Designing a minibinder against bacterial serine–tRNA ligase

Target sequence: MKKKFEIIRKIQDARNAIAELEKQRDAPDGNAEARKFEERFKLLKKIQETKAGITALEKEKRGIENNGDLASPAELARKLDITADIVKSRTSLSHVEDDIASLDASCAGERPCPENRPAGGTPDC

Starting binder, 73 residues: ESDFEKLLIKLIKKAKKGLKKVKSKSDAKKFAKELEKMFEEFFKKTDNPNDREFMEGFKPEFKHIIKKVIKKA

Predicted complex (target, then binder):
């Protein structure tokens, strides 16, 4: 009888711990935490959009490169303009990544929220 | 915005100007030497390893443009 009661209590304790963690994630008192999550989401979305823009520019640049020595001076000038836009976008991307790191550092004083992040392969630097 | 970005944009503008306006072999050689000098001065002044790595990857594109300008002239 006491063992059965201990098991039920442990299950309830686990459920309460999960609910408390979800409350911290979604809590109204966590307006600062919710604002940081929203800002992080906006920064991540900007990263994805910027990367998509870089990919489109690289595709256009590759189209010009397919002409090889036949590329006209106008096409080479366009390729240079694309390179300038890619560099501006990569600079913006680097700043957004720094902003995320600063945001995550301000959050890291408490319990980490998500599971272990898998070791993501980034392109070589 | 950054010093790297400002310098790269200056290099790109110079290269575009050469692609459009250089018409003689003498001007093409001067253009090539000026671009190479700007490129080397960038490496001497830049300690940021990411910026240096990007410019190394960009170097073949500059060489192709110089060759194109010399051939066109």
């Amino acid at each position: 009888m006491k063992k059965k009661f201990e098991i039920i209590r442990k299950i309830q304790d686990a459920r309460n711990a999960i609910a408390e963690l979800e409350k911290q994630r979604d809590a109204p008192d966590g307006n600062a935490e919710a604002r940081k999550f929203e800002e992080r989401f906006k920064l991540l979305k900007k990263i994805q959009e910027t990367k998509a823009g870089i990919t489109a520019l690289e595709k256009e640049k590759r189209g010009i490169e397919n002409n090889g020595d036949l590329a006209s001076p106008a096409e080479l000038a366009r390729k240079l303009d694309i390179t300038a836009d890619i560099v501006k976008s990569r600079t913006s991307l680097s700043h957004v990544e720094d902003d995320i790191a600063s945001l995550d550092a301000s959050c890291a004083g408490e319990r980490p929220c998500p599971e272990n992040r898998p070791a993501g392969g980034t392109p070589d630097c | 915005e950054s010093d790297f970005e400002k310098l790269l944009i200056k290099l790109i503008k110079k290269a575009k100007k050469g692609l459009k306006k250089v018409k003689s072999k003498s001007d093409a050689k001067k253009f090539a030497k000026e671009l190479e000098k700007m490129f080397e001065e960038f490496f001497k002044k830049t300690d940021n390893p990411n910026d240096r790595e990007f410019m190394e990857g960009f170097k073949p594109e500059f060489k192709h443009i110089i060759k194109k300008v010399i051939k066109k002239a």

The site is mostly helical. The target offers a largely nonpolar strip (Pro73, Leu76, Ala77, Leu80, Thr83, Ala84, Val87) bordered by charged residues, including Lys61, Glu65, Lys79, Asp81 and Arg90. The binder meets it with helices 1 and 3. Every structure and outcome here is a computed prediction, not a laboratory measurement. All mutations are in the binder, and each mutant is made from and compared with the current lead, initially the starting design.

1. Q: What does Lys20Phe do in helix 1? A: Predicted affinity rises, and this mutant becomes the current lead. Lys20 has no steady contact, whereas Phe20 rests against the target's Pro73 and Ala77, a nonpolar patch that plausibly suits a ring. Binder Leu19 loses Pro73, but binder Phe54 gains target Ile86 and Arg90, and binder Glu61 gains a hydrogen bond to target Thr83.

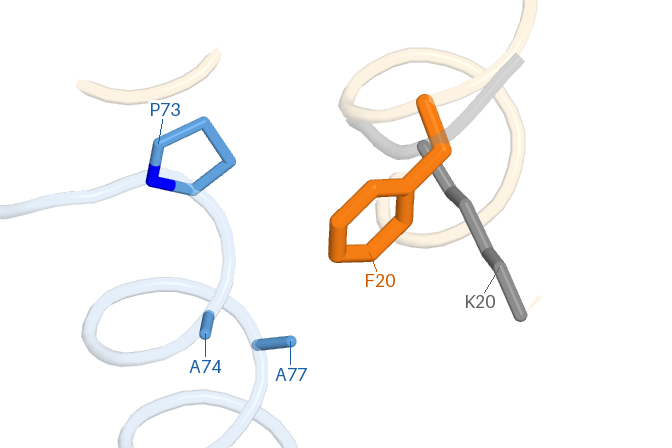
Lys20Phe, with the old side chain in gray, the new one in orange and target Pro73, Ala74 and Ala77 in blue. Dashes in these pictures mark polar contacts in a single prediction; a bond that most other predictions lack is treated as absent in the text.

2. Q: What happens with Phe58Met in helix 3? A: Computed binding stays about level, and the mutation is not kept. Phe58 touches the target's Leu80 and Thr83, while methionine reaches only Thr83. In this background, a flexible nonpolar chain seems an adequate substitute.

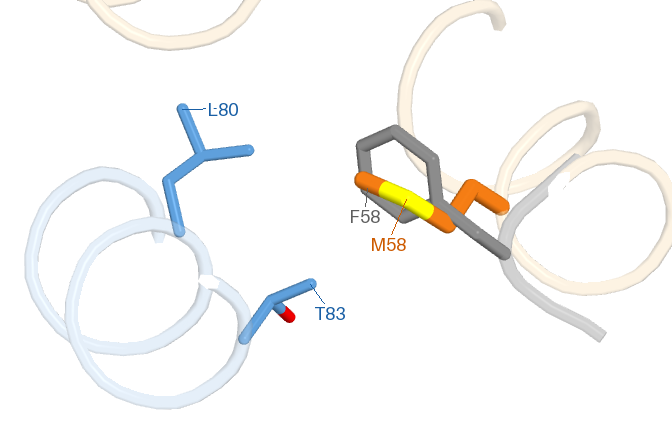
Phe58Met beside target Leu80 and Thr83.

3. Q: How does Glu61Lys, in helix 3, fare? A: Predicted affinity falls sharply. Binder Glu61 forms a salt bridge with the target's Lys61, lies against its Lys79 and hydrogen-bonds to its Thr83. The mutant cannot be placed reliably. A positive charge near two target lysines is probably unwelcome, even with target Glu65 nearby.

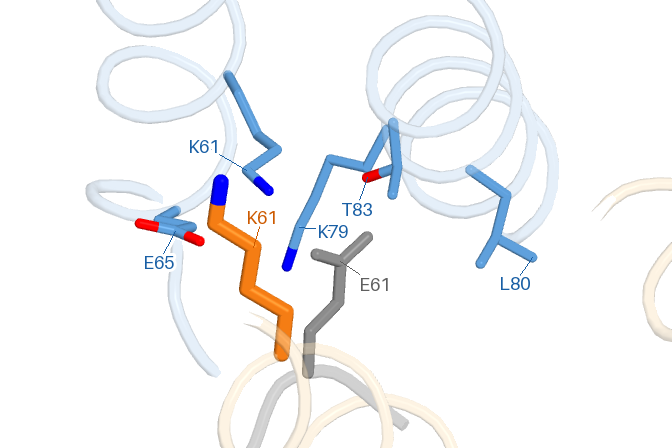
Glu61Lys overlaid on the earlier pose, with target Lys61, Glu65, Lys79 and Thr83.

4. Q: What comes of combining Lys16Met, Asn50Asp and Glu61Gly? A: Computed binding goes down. Binder Lys16 and Glu61 give up their salt bridges to target Asp81 and Lys61, and the backbone hydrogen bond from binder Asn50 to target Arg90 disappears. The binder settles elsewhere, with Met16 against the target's Ile18, Ala34 and Phe37. Losing both charge pairs may release it from the site, though no mutation is isolated.

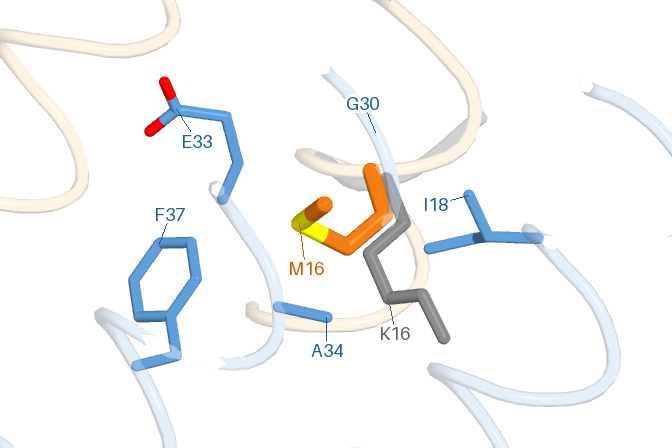
Lys16Met near target Ile18, Ala34 and Phe37, with the old binder overlaid on the new pose.

5. Q: What about Lys16Met with Phe54Val and Ile65Tyr? A: This is expected to be a much weaker binder, and its position is uncertain. Besides removing the Lys16 salt bridge, it shrinks the ring covering target Thr83, Ile86, Val87 and Arg90, and adds bulk where binder Ile65 meets target Leu76 and Leu80. Any of these could contribute.

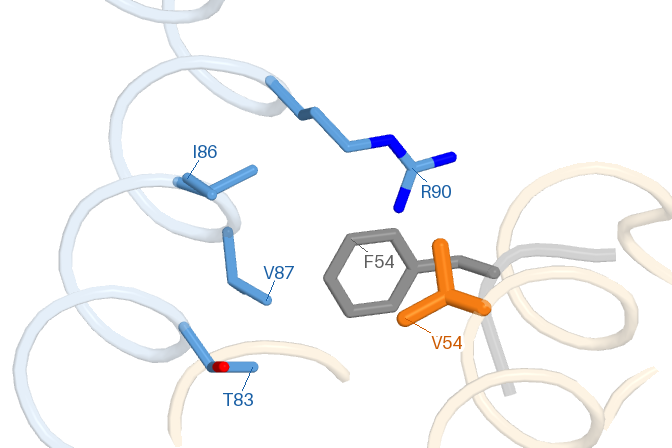
Phe54Val overlaid on the earlier pose, with target Thr83, Ile86, Val87 and Arg90.

6. Q: How do Leu19Tyr and Phe20Val act together? A: Predicted affinity decreases greatly, and no dependable pose emerges. In the current lead, these helix 1 neighbors cover the target's Pro73, Leu76 and Ala77. Tyrosine may crowd that patch, or valine may fall short of it.

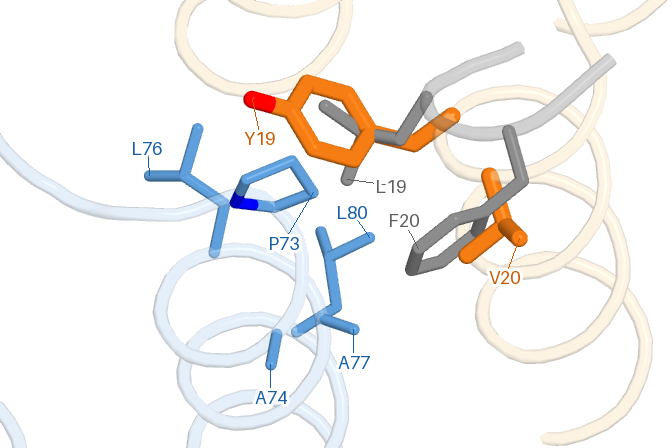
Leu19Tyr and Phe20Val near target Pro73, Leu76 and Ala77.

7. Q: What follows from Glu61Tyr, Ile65Glu and Lys72Arg in helix 3? A: The set is predicted to diminish binding severely, leaving the docking unresolved. It removes the acid paired with target Lys61 and puts a charge where isoleucine meets target Leu76 and Leu80. Both are likelier causes than the conservative swap of binder Lys72, which only brushes target Pro73.

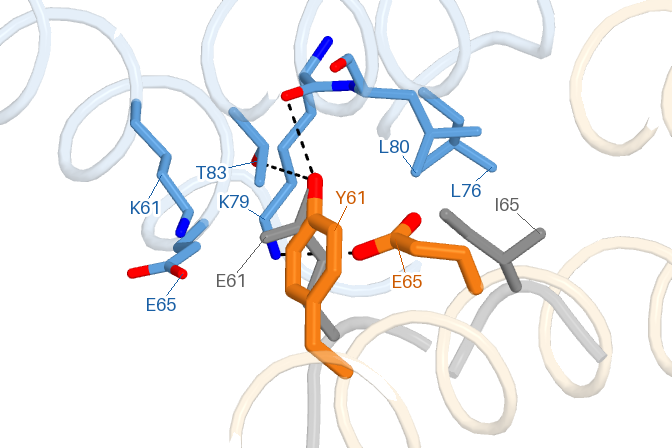
Glu61Tyr and Ile65Glu near target Lys61, Leu76, Lys79 and Leu80.

8. Q: What do Pro49Lys, His64Asp and Lys68Tyr do in helix 3? A: Computed binding goes up, and all three enter the current lead. Binder Lys68 hydrogen-bonds to the backbone of target Asp69 and Ala71; Tyr68 trades those bonds for contact with target Pro73 while keeping Leu76. Binder Asp64 only grazes target Leu76 and Lys79, and position 49 has no steady contact either way. Added nonpolar coverage is a plausible explanation, but the credit belongs to the set.

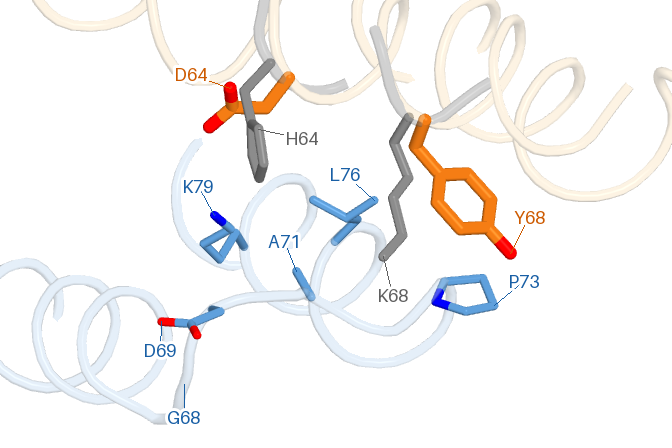
Lys68Tyr and His64Asp near target Asp69, Ala71, Pro73, Leu76 and Lys79.

9. Q: What is the effect of Phe58Asp? A: Predicted affinity falls steeply, and the model finds no convincing placement. Aspartate replaces a ring lying against the target's Leu80 and Thr83. Burying a charge beside that leucine is probably costly.

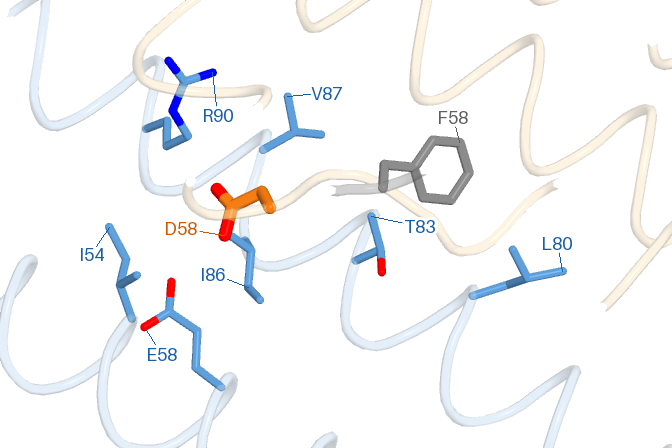
Phe58Asp overlaid on the earlier pose, with target Leu80, Thr83 and their neighbors.

10. Q: How does the mutant with Ala15Ser, Glu61Asp and Lys71Asn compare? A: It is expected to be a far weaker binder. Binder Asp61 keeps the salt bridge to target Lys61 and the bond to Thr83, and adds a bridge to Lys79, but loses a hydrogen bond to the Leu80 backbone. Binder positions 15 and 71 have little target contact, while binder Glu5 loses its bond to target Thr91. These changes do not readily explain so large a drop.

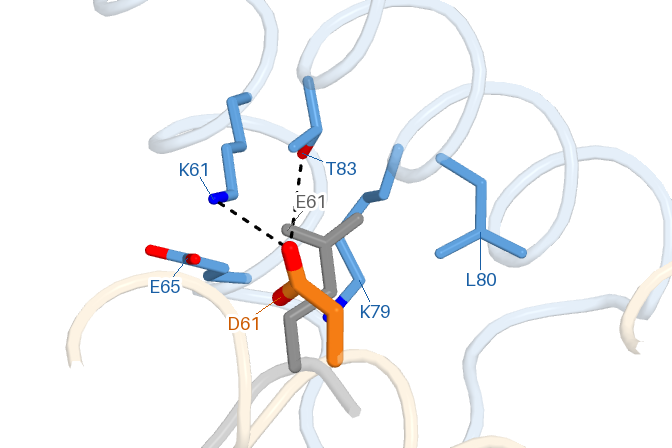
Glu61Asp among target Lys61, Glu65, Lys79 and Thr83.

11. Q: Where do Phe20Tyr, Asn50Asp and Phe54Tyr take the design? A: Predicted affinity decreases. Binder Tyr20 gains a hydrogen bond to the backbone of target Ala74 but loses Ala77. Binder Tyr54 keeps target Val87 and Arg90 but leaves Thr83 and Ile86, and Asp50 loses the backbone bond to Arg90. The new polar contact may not repay these losses, though their shares are unknown.

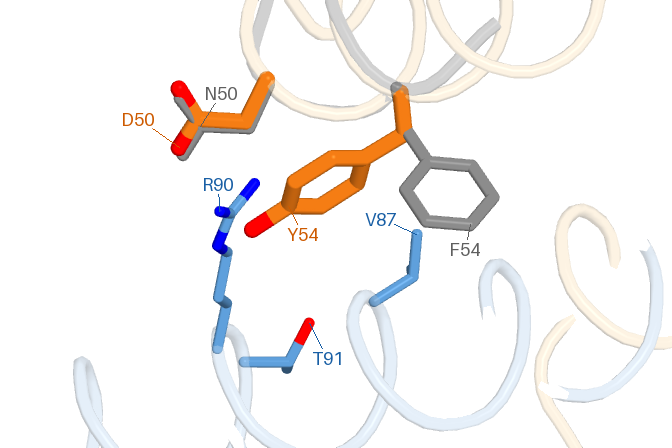
Phe54Tyr and Asn50Asp near target Val87, Arg90 and Thr91, with the old binder overlaid on the new pose.

12. Q: What does Phe58Met do in the current lead? A: Computed binding goes down sharply. Met58 keeps target Leu80 and Thr83 and adds Ala84, but the binder shifts: its Phe4 leaves target Val87, and its Glu5 leaves target Lys88 and Thr91. The same mutation is neutral in mutant 2, so its effect appears to depend on the surrounding sequence.

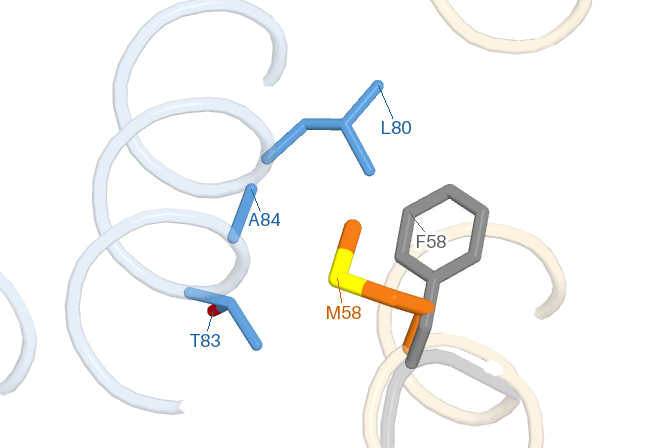
Phe58Met near target Leu80, Thr83 and Ala84, with the old binder overlaid on the new pose.

13. Q: How does helix 1 respond to Lys16Pro? A: Predicted affinity falls a long way, with no trustworthy pose. Lys16 lies against target Leu80 and pairs with target Asp81. Proline removes that charge pair and probably distorts the helix too, so this does not test charge alone.

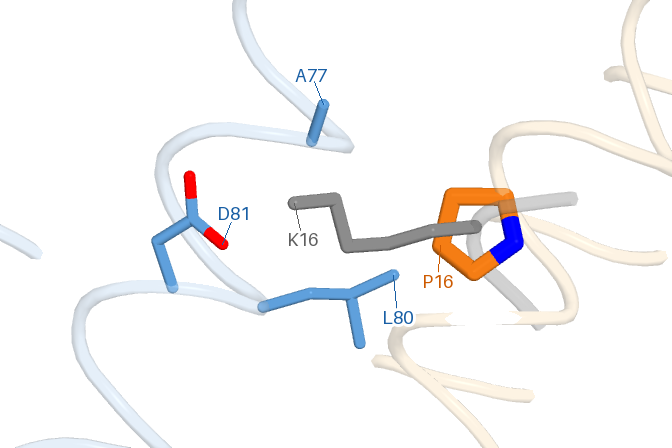
Lys16Pro overlaid on the earlier pose, with target Ala77, Leu80 and Asp81.

14. Q: What results from Leu19Lys plus Asp51Gln? A: The pair is predicted to diminish binding greatly, and the complex becomes uncertain. Lysine brings a charge to the nonpolar spot on target Leu76 and Ala77, while glutamine removes the salt bridge from binder Asp51 to target Arg90. Either could be responsible.

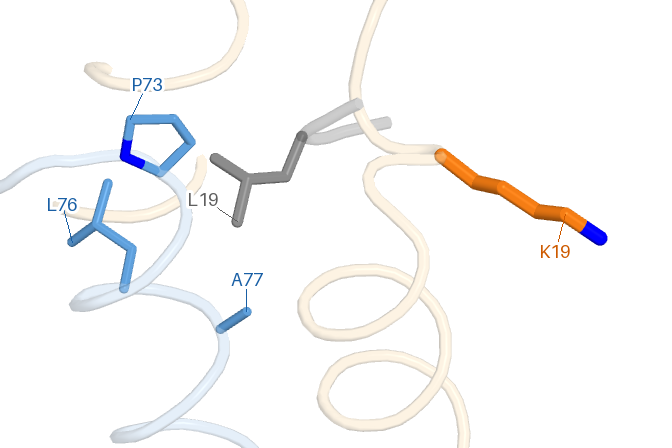
Leu19Lys overlaid on the earlier pose, with target Pro73, Leu76 and Ala77.

15. Q: What about Lys16Leu together with Phe20Gln? A: A much weaker binder is expected, with no reliable docking. Leucine cannot pair with target Asp81, and glutamine offers a polar amide where the ring covers target Pro73 and Ala77. Both look poorly matched, but their effects cannot be separated.

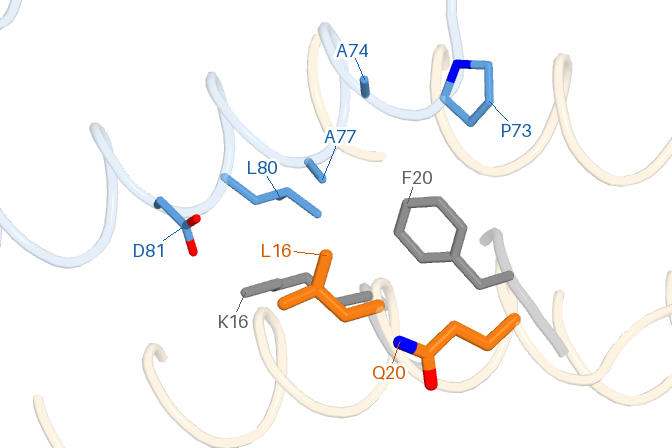
Lys16Leu and Phe20Gln overlaid on the earlier pose, with target Pro73, Ala77 and Asp81.

16. Q: What does Glu5Pro do near the start of helix 1? A: Predicted affinity decreases markedly. Glu5 touches target Val87 and Lys88 and hydrogen-bonds to Thr91, whereas proline keeps only Val87. Binder Ile9 also loses target Ala84 and Val87, and binder Asp51 loses its bridge to target Arg90. Lost polar contact, an altered helix or both may loosen this end.

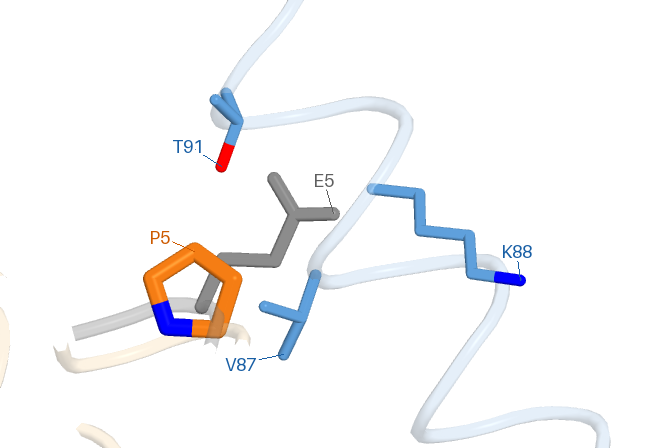
Glu5Pro beside target Val87, Lys88 and Thr91.

17. Q: How do Ser2Trp and Lys16Leu fare? A: Computed binding goes far down, and the binder's placement is unclear. Binder Ser2, in a loop, only skims target Thr91. Leu16 again removes the bridge to target Asp81, a loss shared by every position 16 mutant, although the bulky tryptophan may also matter.

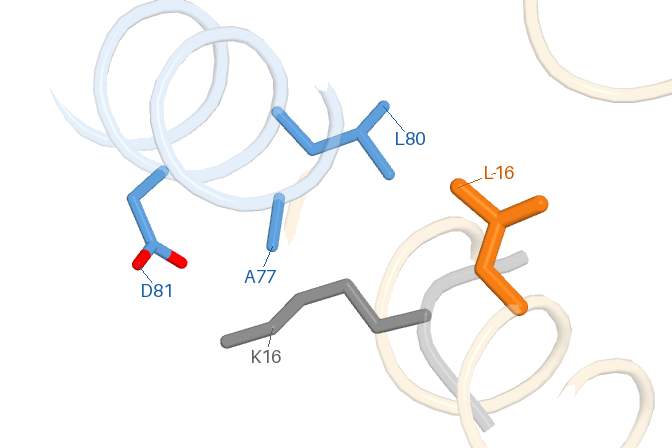
Lys16Leu overlaid on the earlier pose, with target Ala77, Leu80 and Asp81.

18. Q: What happens when Phe58Ala joins Ile65Val in helix 3? A: Predicted affinity increases, and both are carried into the current lead. Yet Ala58 only grazes target Thr83, and Val65 has just slight contact with target Leu76 and Leu80. Elsewhere, binder Ile9, Lys16 and Glu61 gain contact with target Lys88, Asp81 and Lys61, respectively. Smaller side chains might let the helices settle better, but the contacts do not clearly explain the gain, and neither mutation is tested alone.

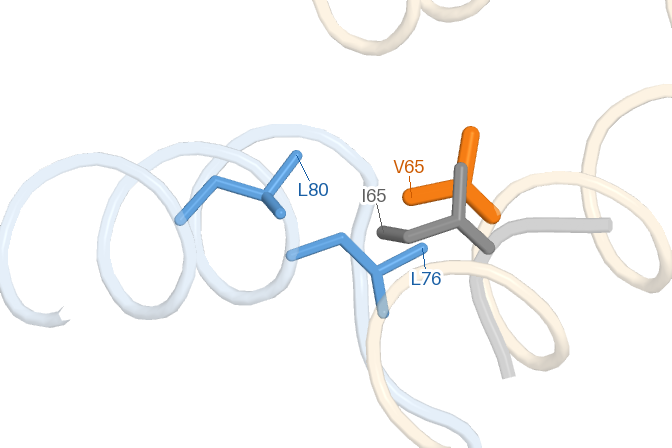
Ile65Val beside target Leu76 and Leu80.

19. Q: What does Glu61Lys do in this background? A: It is predicted to diminish binding drastically. The salt bridge to target Lys61 and hydrogen bond to target Thr83 vanish, and the new lysine makes only glancing contact with target Lys79, Leu80 and Thr83. As in mutant 3, the site appears to disfavor a positive charge here.

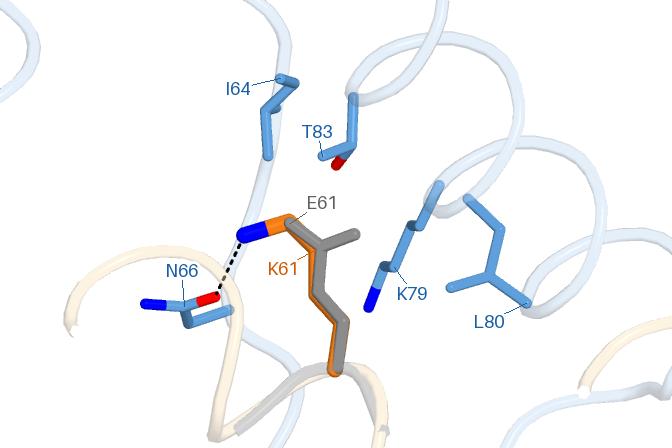
Glu61Lys near target Lys79, Leu80 and Thr83, with the old binder overlaid on the new pose.

The best design overall is mutant 18, which carries Lys20Phe, Pro49Lys, Phe58Ala, His64Asp, Ile65Val and Lys68Tyr. Its interface is modelled with confidence, and its predicted binding is far stronger than that of the starting design.

Final sequence: ESDFEKLLIKLIKKAKKGLFKVKSKSDAKKFAKELEKMFEEFFKKTDNKNDREFMEGAKPEFKDVIKYVIKKA

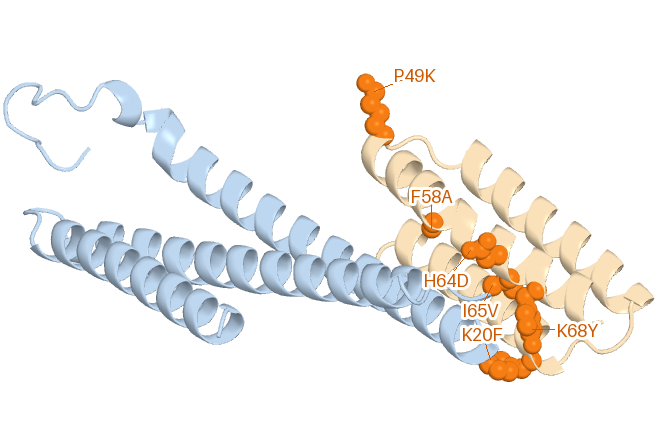
The whole final complex, with the target pale blue, the binder pale orange and side chains that differ from the start as orange spheres.

What does this target want? The predictions favor nonpolar coverage of its helical strip. Binder Leu19, Phe20 and Tyr68 cover the target's Pro73 end, with the clearest evidence for Phe20. Binder Ile12 and Phe62 meet target Leu80, while binder Phe4, Leu8 and Phe54 gather around target Val87. Of these last five, only Phe54 is varied, and never alone.

Along the edges, the predictions favor complementary polar side chains: binder Glu61 for target Lys61 and Thr83, binder Lys16 for target Asp81, and binder Glu5 for target Thr91. Binder positions 58 and 65 need not be bulky, since alanine and valine do well together.

The predictions argue against lysine at binder position 61, aspartate at 58 and proline at 5 or 16, and show methionine at 58 to be unreliable. Less directly, from combined mutations, they discourage uncharged residues at 16 and charges at 19 or 65.